# Changes to a minibinder against nucleotide pyrophosphohydrolase

Target, nucleotide pyrophosphohydrolase: MCDLMDEKTIESIKRVVLLIEQMRGENGCPWVKKQTFQKHLEEVKDELRELEDAFKNGDNENLKEELGDVLWDVLTLIRISEDEYAFKTKDIADGICEKIIRRKPYIFGNEKAETVEEAVAIWKRIKEEEKNKH

Starting binder: GGDDDDDDEDEKMEELMRMEMKIAGQPPEEIDNEDITKLFDLLLEILDDAEDDDDVLEALLEFLLFLIFLLLAKAEKESS

Predicted complex (target, then binder):
């Protein structure tokens, strides 16, 4: 089982979410409180470029730091979307996870794909099945 | 027919998936920096073109899951 499934890691992520909640709350950071989804998405894009550079340069210490920065920014973006749409974060996360698991049964399910072409064919089939259920 | 509108978004997502599978099929030390550049460029292009916040979040979360798995595989190999 990878480190992401460890209970201590999950608890650390909960602490990040709690800090973000405080920073967007009534007594939080004025800058964070005024962030919109589109404004903060630009911060996420900037951090993705930093993460890319850290990955390509093989700088593992910087890579850990940049991954943490991206994690913070993405969780902040999710918190902002919750405010703008009055949705619960759980429903957003559940929906995304369910979609990813459904579309990649060669990873998360019982189908096999030994080539890229086989994986693409499975992915396309499932997307087509999704259209037929609307 | 009349359902060609989603072909561009599907085509970019298909290209991203092809690049992810290419990179995942290689030993971590053989992953080319040019392929990493293409991978991030594809993600950023998808984010720029997305019209809905949900599409942005889906693309970000799927990509981060892939990248985290890739980084964990690299770390395990190097720690031997």
């Amino acid at each position: 089982m990878c480190d992401l499934m460890d209970e201590k890691t999950i608890e650390s992520i909960k602490r990040v979410v709690l800090l973000i909640e405080q920073m967007r709350g009534e007594n939080g950071c004025p800058w964070v409180k005024k962030q919109t989804f589109q404004k903060h998405l630009e911060e996420v894009k900037d951090e993705l470029r930093e993460l890319e550079d850290a990955f390509k340069n093989g700088d593992n210490e910087n890579l850990k730091e940049e991954l943490g920065d991206v994690l913070w920014d993405v969780l902040t973006l999710i918190r902002i979307s919750e405010d703008e749409y009055a949705f619960k974060t759980k429903d957003i996360a559940d929906g995304i996870c369910e979609k990813i698991i459904r579309r990649k049964p060669y990873i998360f399910g019982n189908e096999k794909a030994e080539t890229v072409e086989e994986a693409v064919a499975i992915w396309k089939r499932i997307k087509e099945e999704e259209k037929n259920k609307h | 027919g009349g359902d060609d509108d989603d072909d561009d978004e599907d085509e970019k997502m298909e290209e991203l998936m092809r690049m992810e599978m290419k990179i995942a099929g290689q030993p971590p030390e053989e992953i080319d920096n040019e392929d990493i550049t293409k991978l991030f460029d594809l993600l950023l292009e998808i984010l720029d073109d997305a019209e809905d916040d949900d599409d942005v979040l889906e693309a970000l979360l799927e990509f981060l899951l892939f990248l985290i798995f890739l980084l964990l595989a690299k770390a395990e190999k190097e720690s031997s």

All structures and binding effects here were computational predictions, and none was measured experimentally.

## Mutant 1: N33Q, L47H, E58Q

Against the starting baseline, these changes were predicted to be very harmful. In binder helix 2, N33 had hydrogen-bonded to the backbone of target K56, and L47 had rested against target K45. In helix 3, E58 had formed a salt bridge with target K99, which neutral glutamine cannot do. The mutant could not be placed reliably, leaving its contacts unknown.

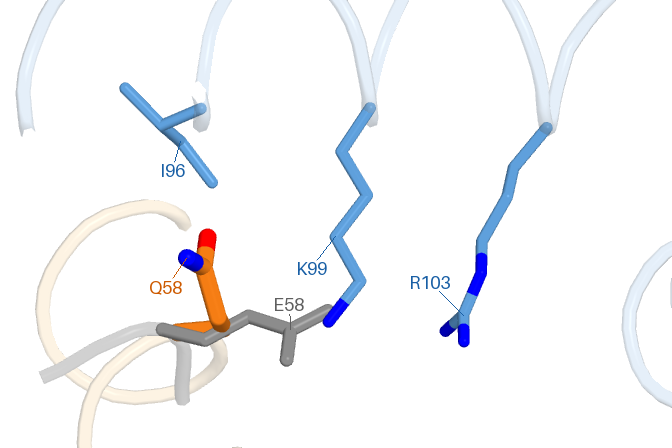
E58Q near target I96, K99 and R103, with the old side chain gray, the new one orange and target residues blue. Dashes in these pictures mark polar contacts in a single prediction; the text follows the consensus of the predictions, so the two can differ.

## Mutant 2: T37S, L57I, K74I

This combination was predicted to be harmless, and the baseline stayed. Binder S37 retained a hydroxyl, keeping the hydrogen bond to target K56 and adding one to E52. Binder I57 still met target F37 and I78 but lost L77. Position 74 hardly engaged the target with either side chain.

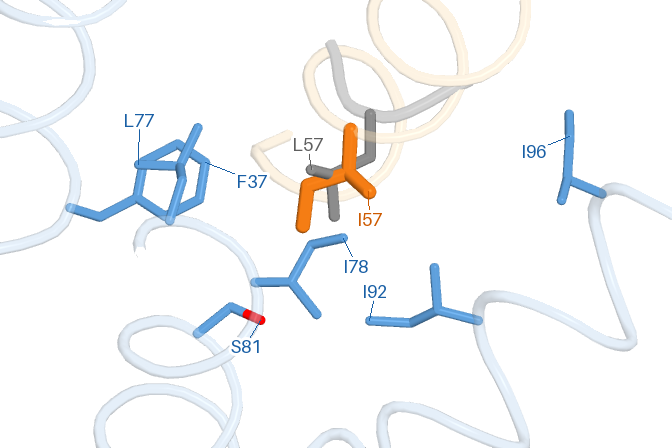
L57I among target F37, L77 and I78.

## Mutant 3: F40G, L60A, E62D

The mutant was predicted to be very harmful and gave no dependable complex. Binder F40 had covered target L48, L51 and E52, while L60 had met V44 and E62 had paired with K104. Every replacement was smaller, so lost packing and reach were plausible causes.

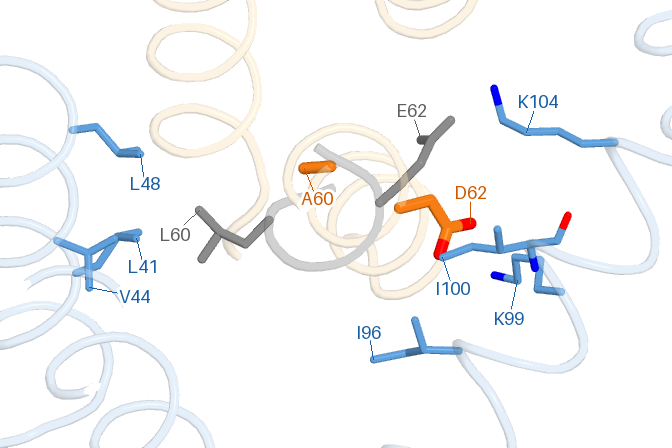
E62D and L60A, laid onto the earlier design's pose, near target V44, I100 and K104.

## Mutant 4: M13S, L47R, L61A

Together these were predicted to be severely harmful, with no trustworthy binding geometry. Binder M13, in helix 1, had touched target W123, and L61 had contacted target I78 and I96. Serine and alanine offered less nonpolar surface, while binder R47 may have been repelled by target K45.

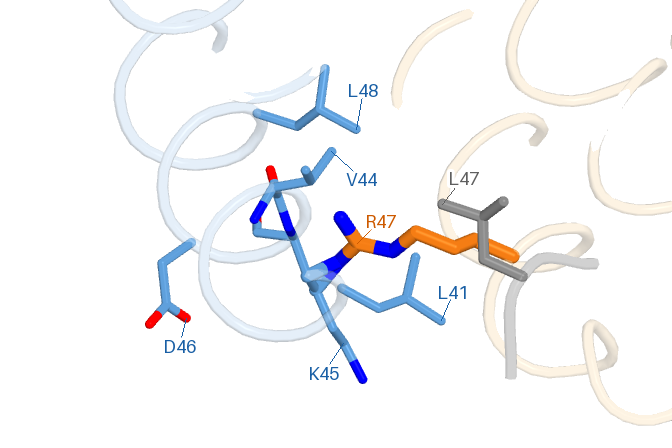
L47R beside target L41, V44 and K45.

## Mutant 5: M13V, N33Y, V56L

These changes were predicted to be strongly harmful, and the binder's position was unresolved. The original M13, N33 and V56 had contacted target W123, K56 and the F37/L41 patch, respectively. Tyrosine may have fitted poorly at N33's small polar site, though no change was tested alone.

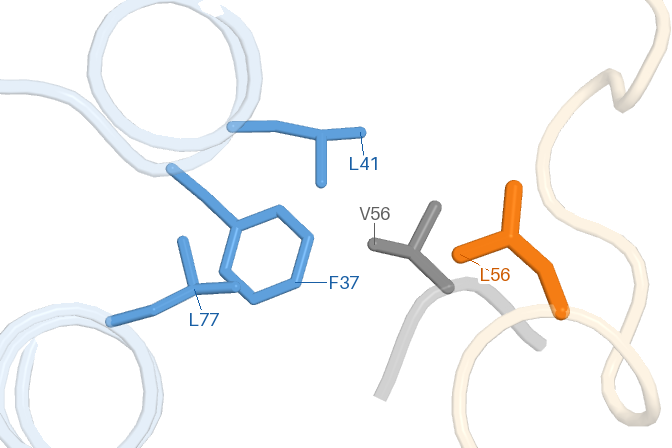
V56L near target F37, L41 and L77.

## Mutant 6: E14D, I36M, E62I

The set was predicted to be harmful and was not kept. The shorter binder D14 lost target V120 and K124, pairing with K127 instead. Binder M36 kept target F55 but lost K56, and I62 gave up the salt bridge to target K104. Helix 1 also lost contact with target V116, and gains elsewhere apparently did not compensate.

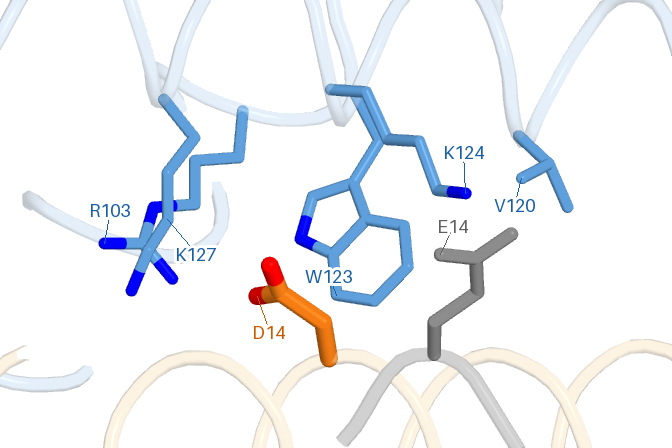
E14D near target V120, W123, K124 and K127.

## Mutant 7: L57I, L61I, L71Y

All three together were predicted to be harmless, leaving the baseline unchanged. Binder I57 again lost target L77, while I61 preserved contact with target I78 and I96. Binder Y71 traded target F55 for K64 and kept L63 and L67. Helix 3 seemed to tolerate these different shapes because they remained largely hydrophobic.

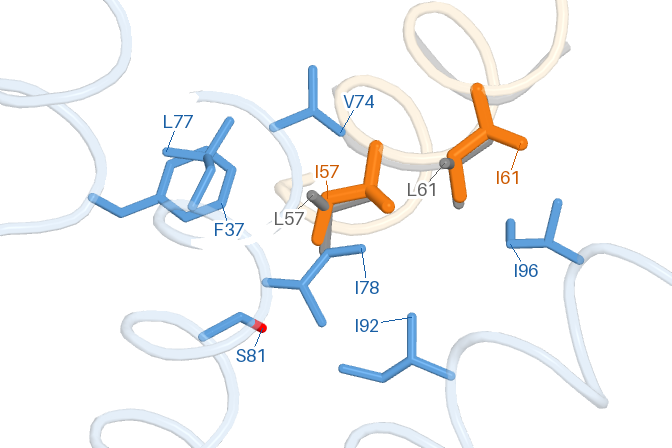
L57I and L61I facing target F37, I78 and I96.

## Mutant 8: N33T, L60M, I68V

This mutant was predicted to be very harmful. Binder T33 lost the backbone hydrogen bond to target K56, M60 no longer held target V44, and V68 left target L4, only grazing V70. The salt bridge from binder D41 to target R49 also disappeared. Chemically modest changes had thus loosened both helices 2 and 3.

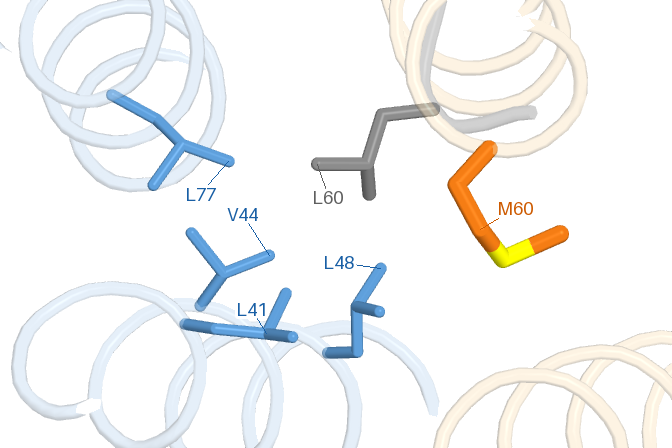
L60M near target L41, V44 and L48.

## Mutant 9: I36W, F40Y, D48I

The changes were predicted to be highly harmful, yielding no credible complex. Binder I36 and F40 had lain along the target stretch from L48 to K56, where extra bulk or a hydroxyl may have been hard to accommodate. Isoleucine could not replace binder D48's salt bridge to target K45.

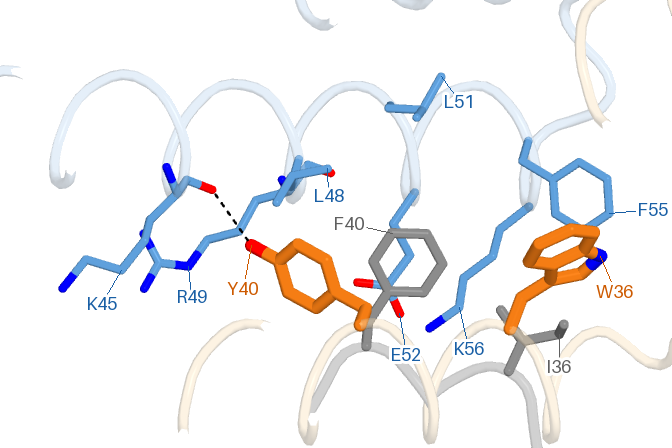
F40Y and I36W along target L48, L51, E52, F55 and K56.

## Mutant 10: M21L, I36D, E58F

This trio was predicted to be very harmful, and its placement was uncertain. Binder M21 had contacted target V116 and A119. I36D put a charge where isoleucine had met target F55, a likely cost, while E58F removed the acidic partner of target K99.

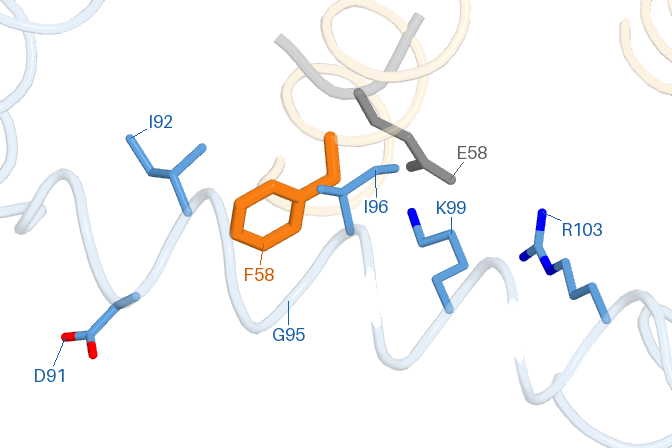
E58F near target I92, I96 and K99.

## Mutant 11: M13E, G25N, E58Y

These changes were predicted to be helpful and became the new baseline. Binder E13 kept contact with target W123 and added a salt bridge to K127, while binder D7 paired with target K131. Extra acidity plausibly suited this lysine-rich stretch. Binder N25 only brushed target V116. Binder Y58 touched target I96 and K99 lightly, without the former salt bridge, so that bridge was evidently dispensable.

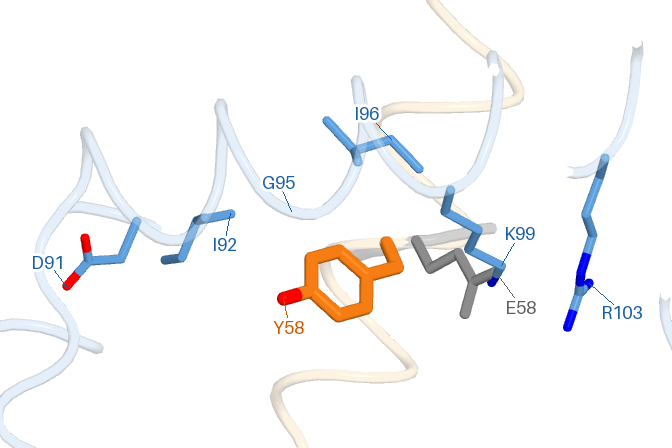
E58Y beside target I92, G95, I96 and K99.

## Mutant 12: E11K, D54Q, V56I

The combination was predicted to be helpful and was carried forward as the baseline. Binder positions 11 and 54 made no lasting target contact before or after. Binder I56 met the same target F37 and L41 as valine had, perhaps filling the space better. Binder D7 lost its salt bridge, and the contacts did not clearly explain the gain.

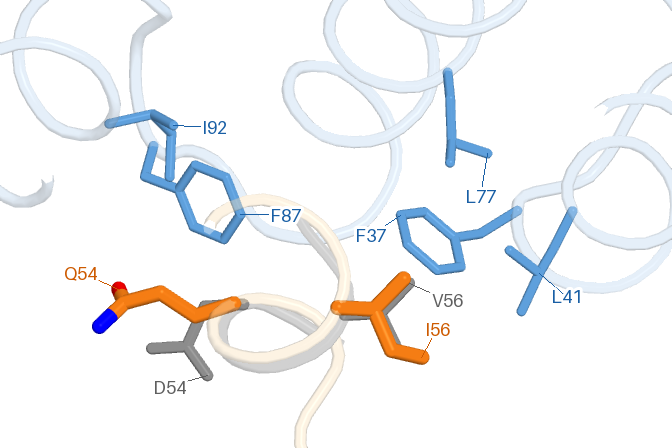
V56I and D54Q near target F37, L41 and F87.

## Mutant 13: L43I, D53E, L60F

Relative to that baseline, the mutant was predicted to be very harmful. Binder I43 nearly lost target L48, while E53 kept the hydrogen bond to target Y85. Binder F60 reached beyond target V44 and V74 to L48 and L77, but helix 2 lost polar links to target K56 and R49. The ring may have crowded the interface.

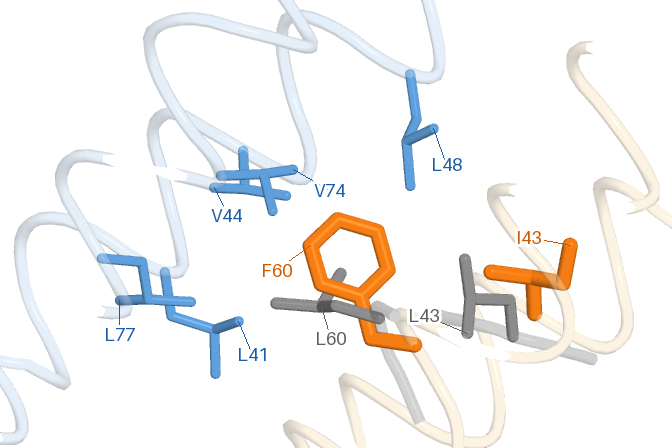
L60F and L43I around target V44, L48, V74 and L77.

## Mutant 14: F63Y, I68L, F69Y

These helix 3 changes were predicted to be harmful and were dropped. Binder Y63 lost a faint contact with target L48, L68 switched from target L4 to L67, and Y69 picked up target C2. Binder F40 also lost target L48, and T37 its hydrogen bond, suggesting that the disturbance spread to helix 2.

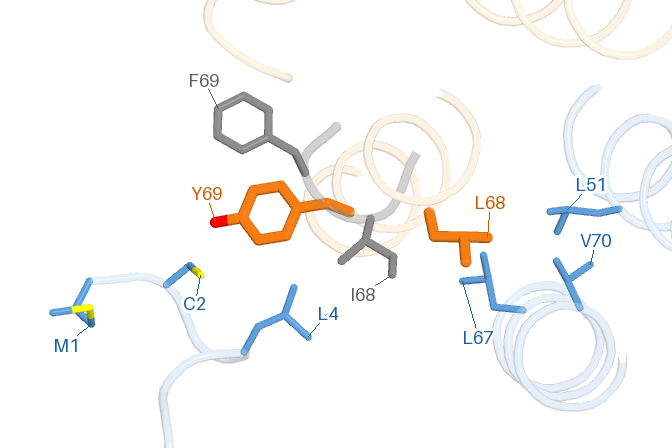
I68L and F69Y near target C2, L4 and L67.

## Mutant 15: R18H, L60A, L64A

The set was predicted to be severely harmful. Binder H18 contacted target V116 and V120 but lacked arginine's salt bridge to E117. Binder L60 and L64 had together covered target V44, V70, L71 and V74. The alanines left almost all of this bare, which probably contributed to the binder's shifted position.

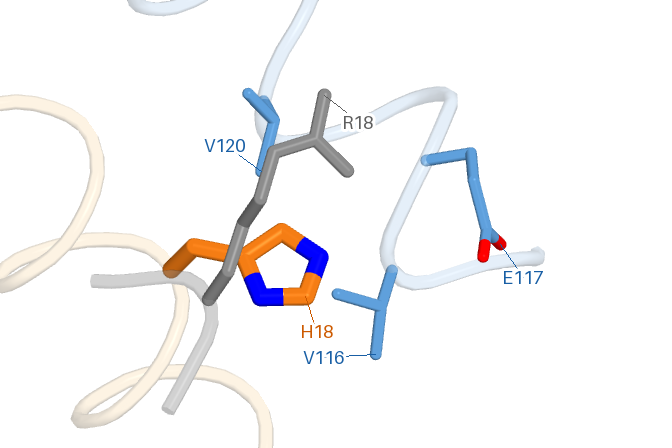
R18H near target V116, E117 and V120.

## Mutant 16: R18E, T37S, L72N

This mutant was predicted to be harmless and did not replace the baseline. Binder E18 kept target V120 but lost the salt bridge to E117, S37 hydrogen-bonded to target E52 and K56, and N72 released target L4. Tolerance of this charge reversal suggested that the leucine truncations had mattered more than R18H in mutant 15.

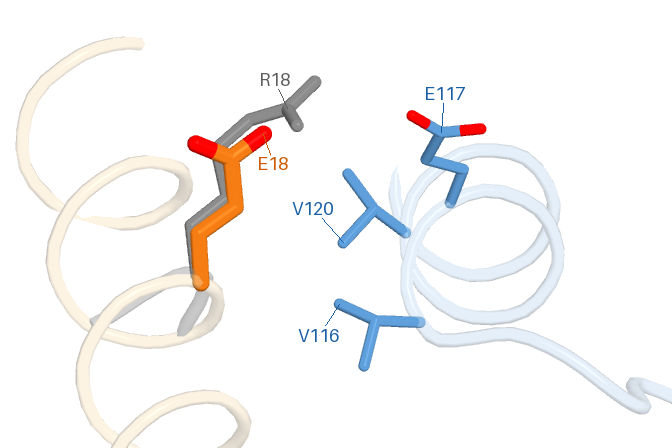
R18E near target V116, E117 and V120.

## Mutant 17: L57F, Y58K, L71K

The three changes were predicted to be very harmful. Binder F57 gained target S81, F87 and I92, but neighboring binder L61 lost target I78. Binder Y58 had lain across target I92, G95, I96 and K99, whereas K58 lost I92 and put like charges together. Binder K71 hydrogen-bonded to target N60 but lost F55. Crowding and poorly placed charge were both possible causes.

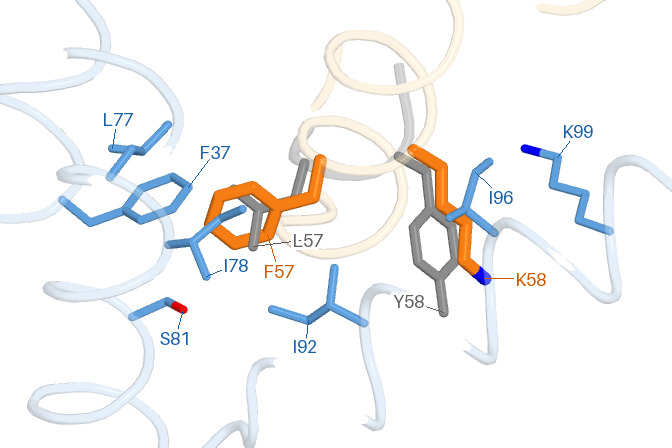
L57F and Y58K near target F37, I78, I92 and K99.

## Mutant 18: N33G, L60W, E62D

These were predicted to be strongly harmful, and no reliable complex emerged. Binder N33 had touched target K56, and E62 had paired with target K99, contacts that shorter residues might miss. Tryptophan was probably too large for binder L60's site at target V44 and V74.

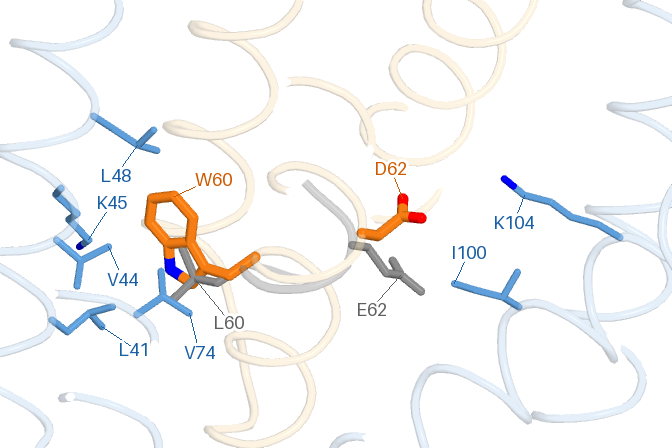
L60W and E62D near target V44, V74, I100 and K104.

## Final design

The best design was mutant 12, carrying E11K, M13E, G25N, D54Q, V56I and E58Y. It had a confidently modelled interface and was predicted to bind better than the starting design.

Final binder: GGDDDDDDEDKKEEELMRMEMKIANQPPEEIDNEDITKLFDLLLEILDDAEDDQDILYALLEFLLFLIFLLLAKAEKESS

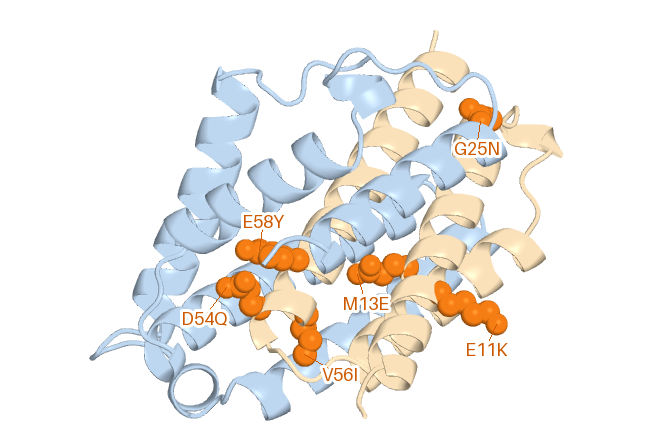
The final complex, with the target pale blue, the binder pale orange and side chains differing from the start as orange spheres.

## What the predictions favored

The predictions favored medium-sized aliphatic side chains along binder helix 3. I56, L57, L60, L61 and L64 covered a hydrophobic target surface including F37, L41, V44, V74 and I78. Isoleucine was tolerated at binder positions 57 and 61, and tyrosine at 71. Every mutant replacing L60 was predicted to be very harmful, whether the replacement was smaller, similar or larger.

In helix 2, the predictions favored keeping I36, F40, L43, L44 and L47 against the target stretch from K45 to K56. Alongside them, binder D41 and D48 paired with target R49 and K45, and a hydroxyl at binder position 37 bonded to target K56. No mutant replacing binder N33 or E62 held up.

Helix 1 was best served by acidic D10, E13 and E14 facing target K124, K127 and K131, with binder M17 and M21 covering the nonpolar surface from target V116 to W123. Binder R18 and L72 appeared less important.

Changes always came in groups, so individual effects remained inferences. Overall, the predictions argued against truncating central hydrophobic residues, forcing large rings into leucine sites, or adding positive charge beside target lysines.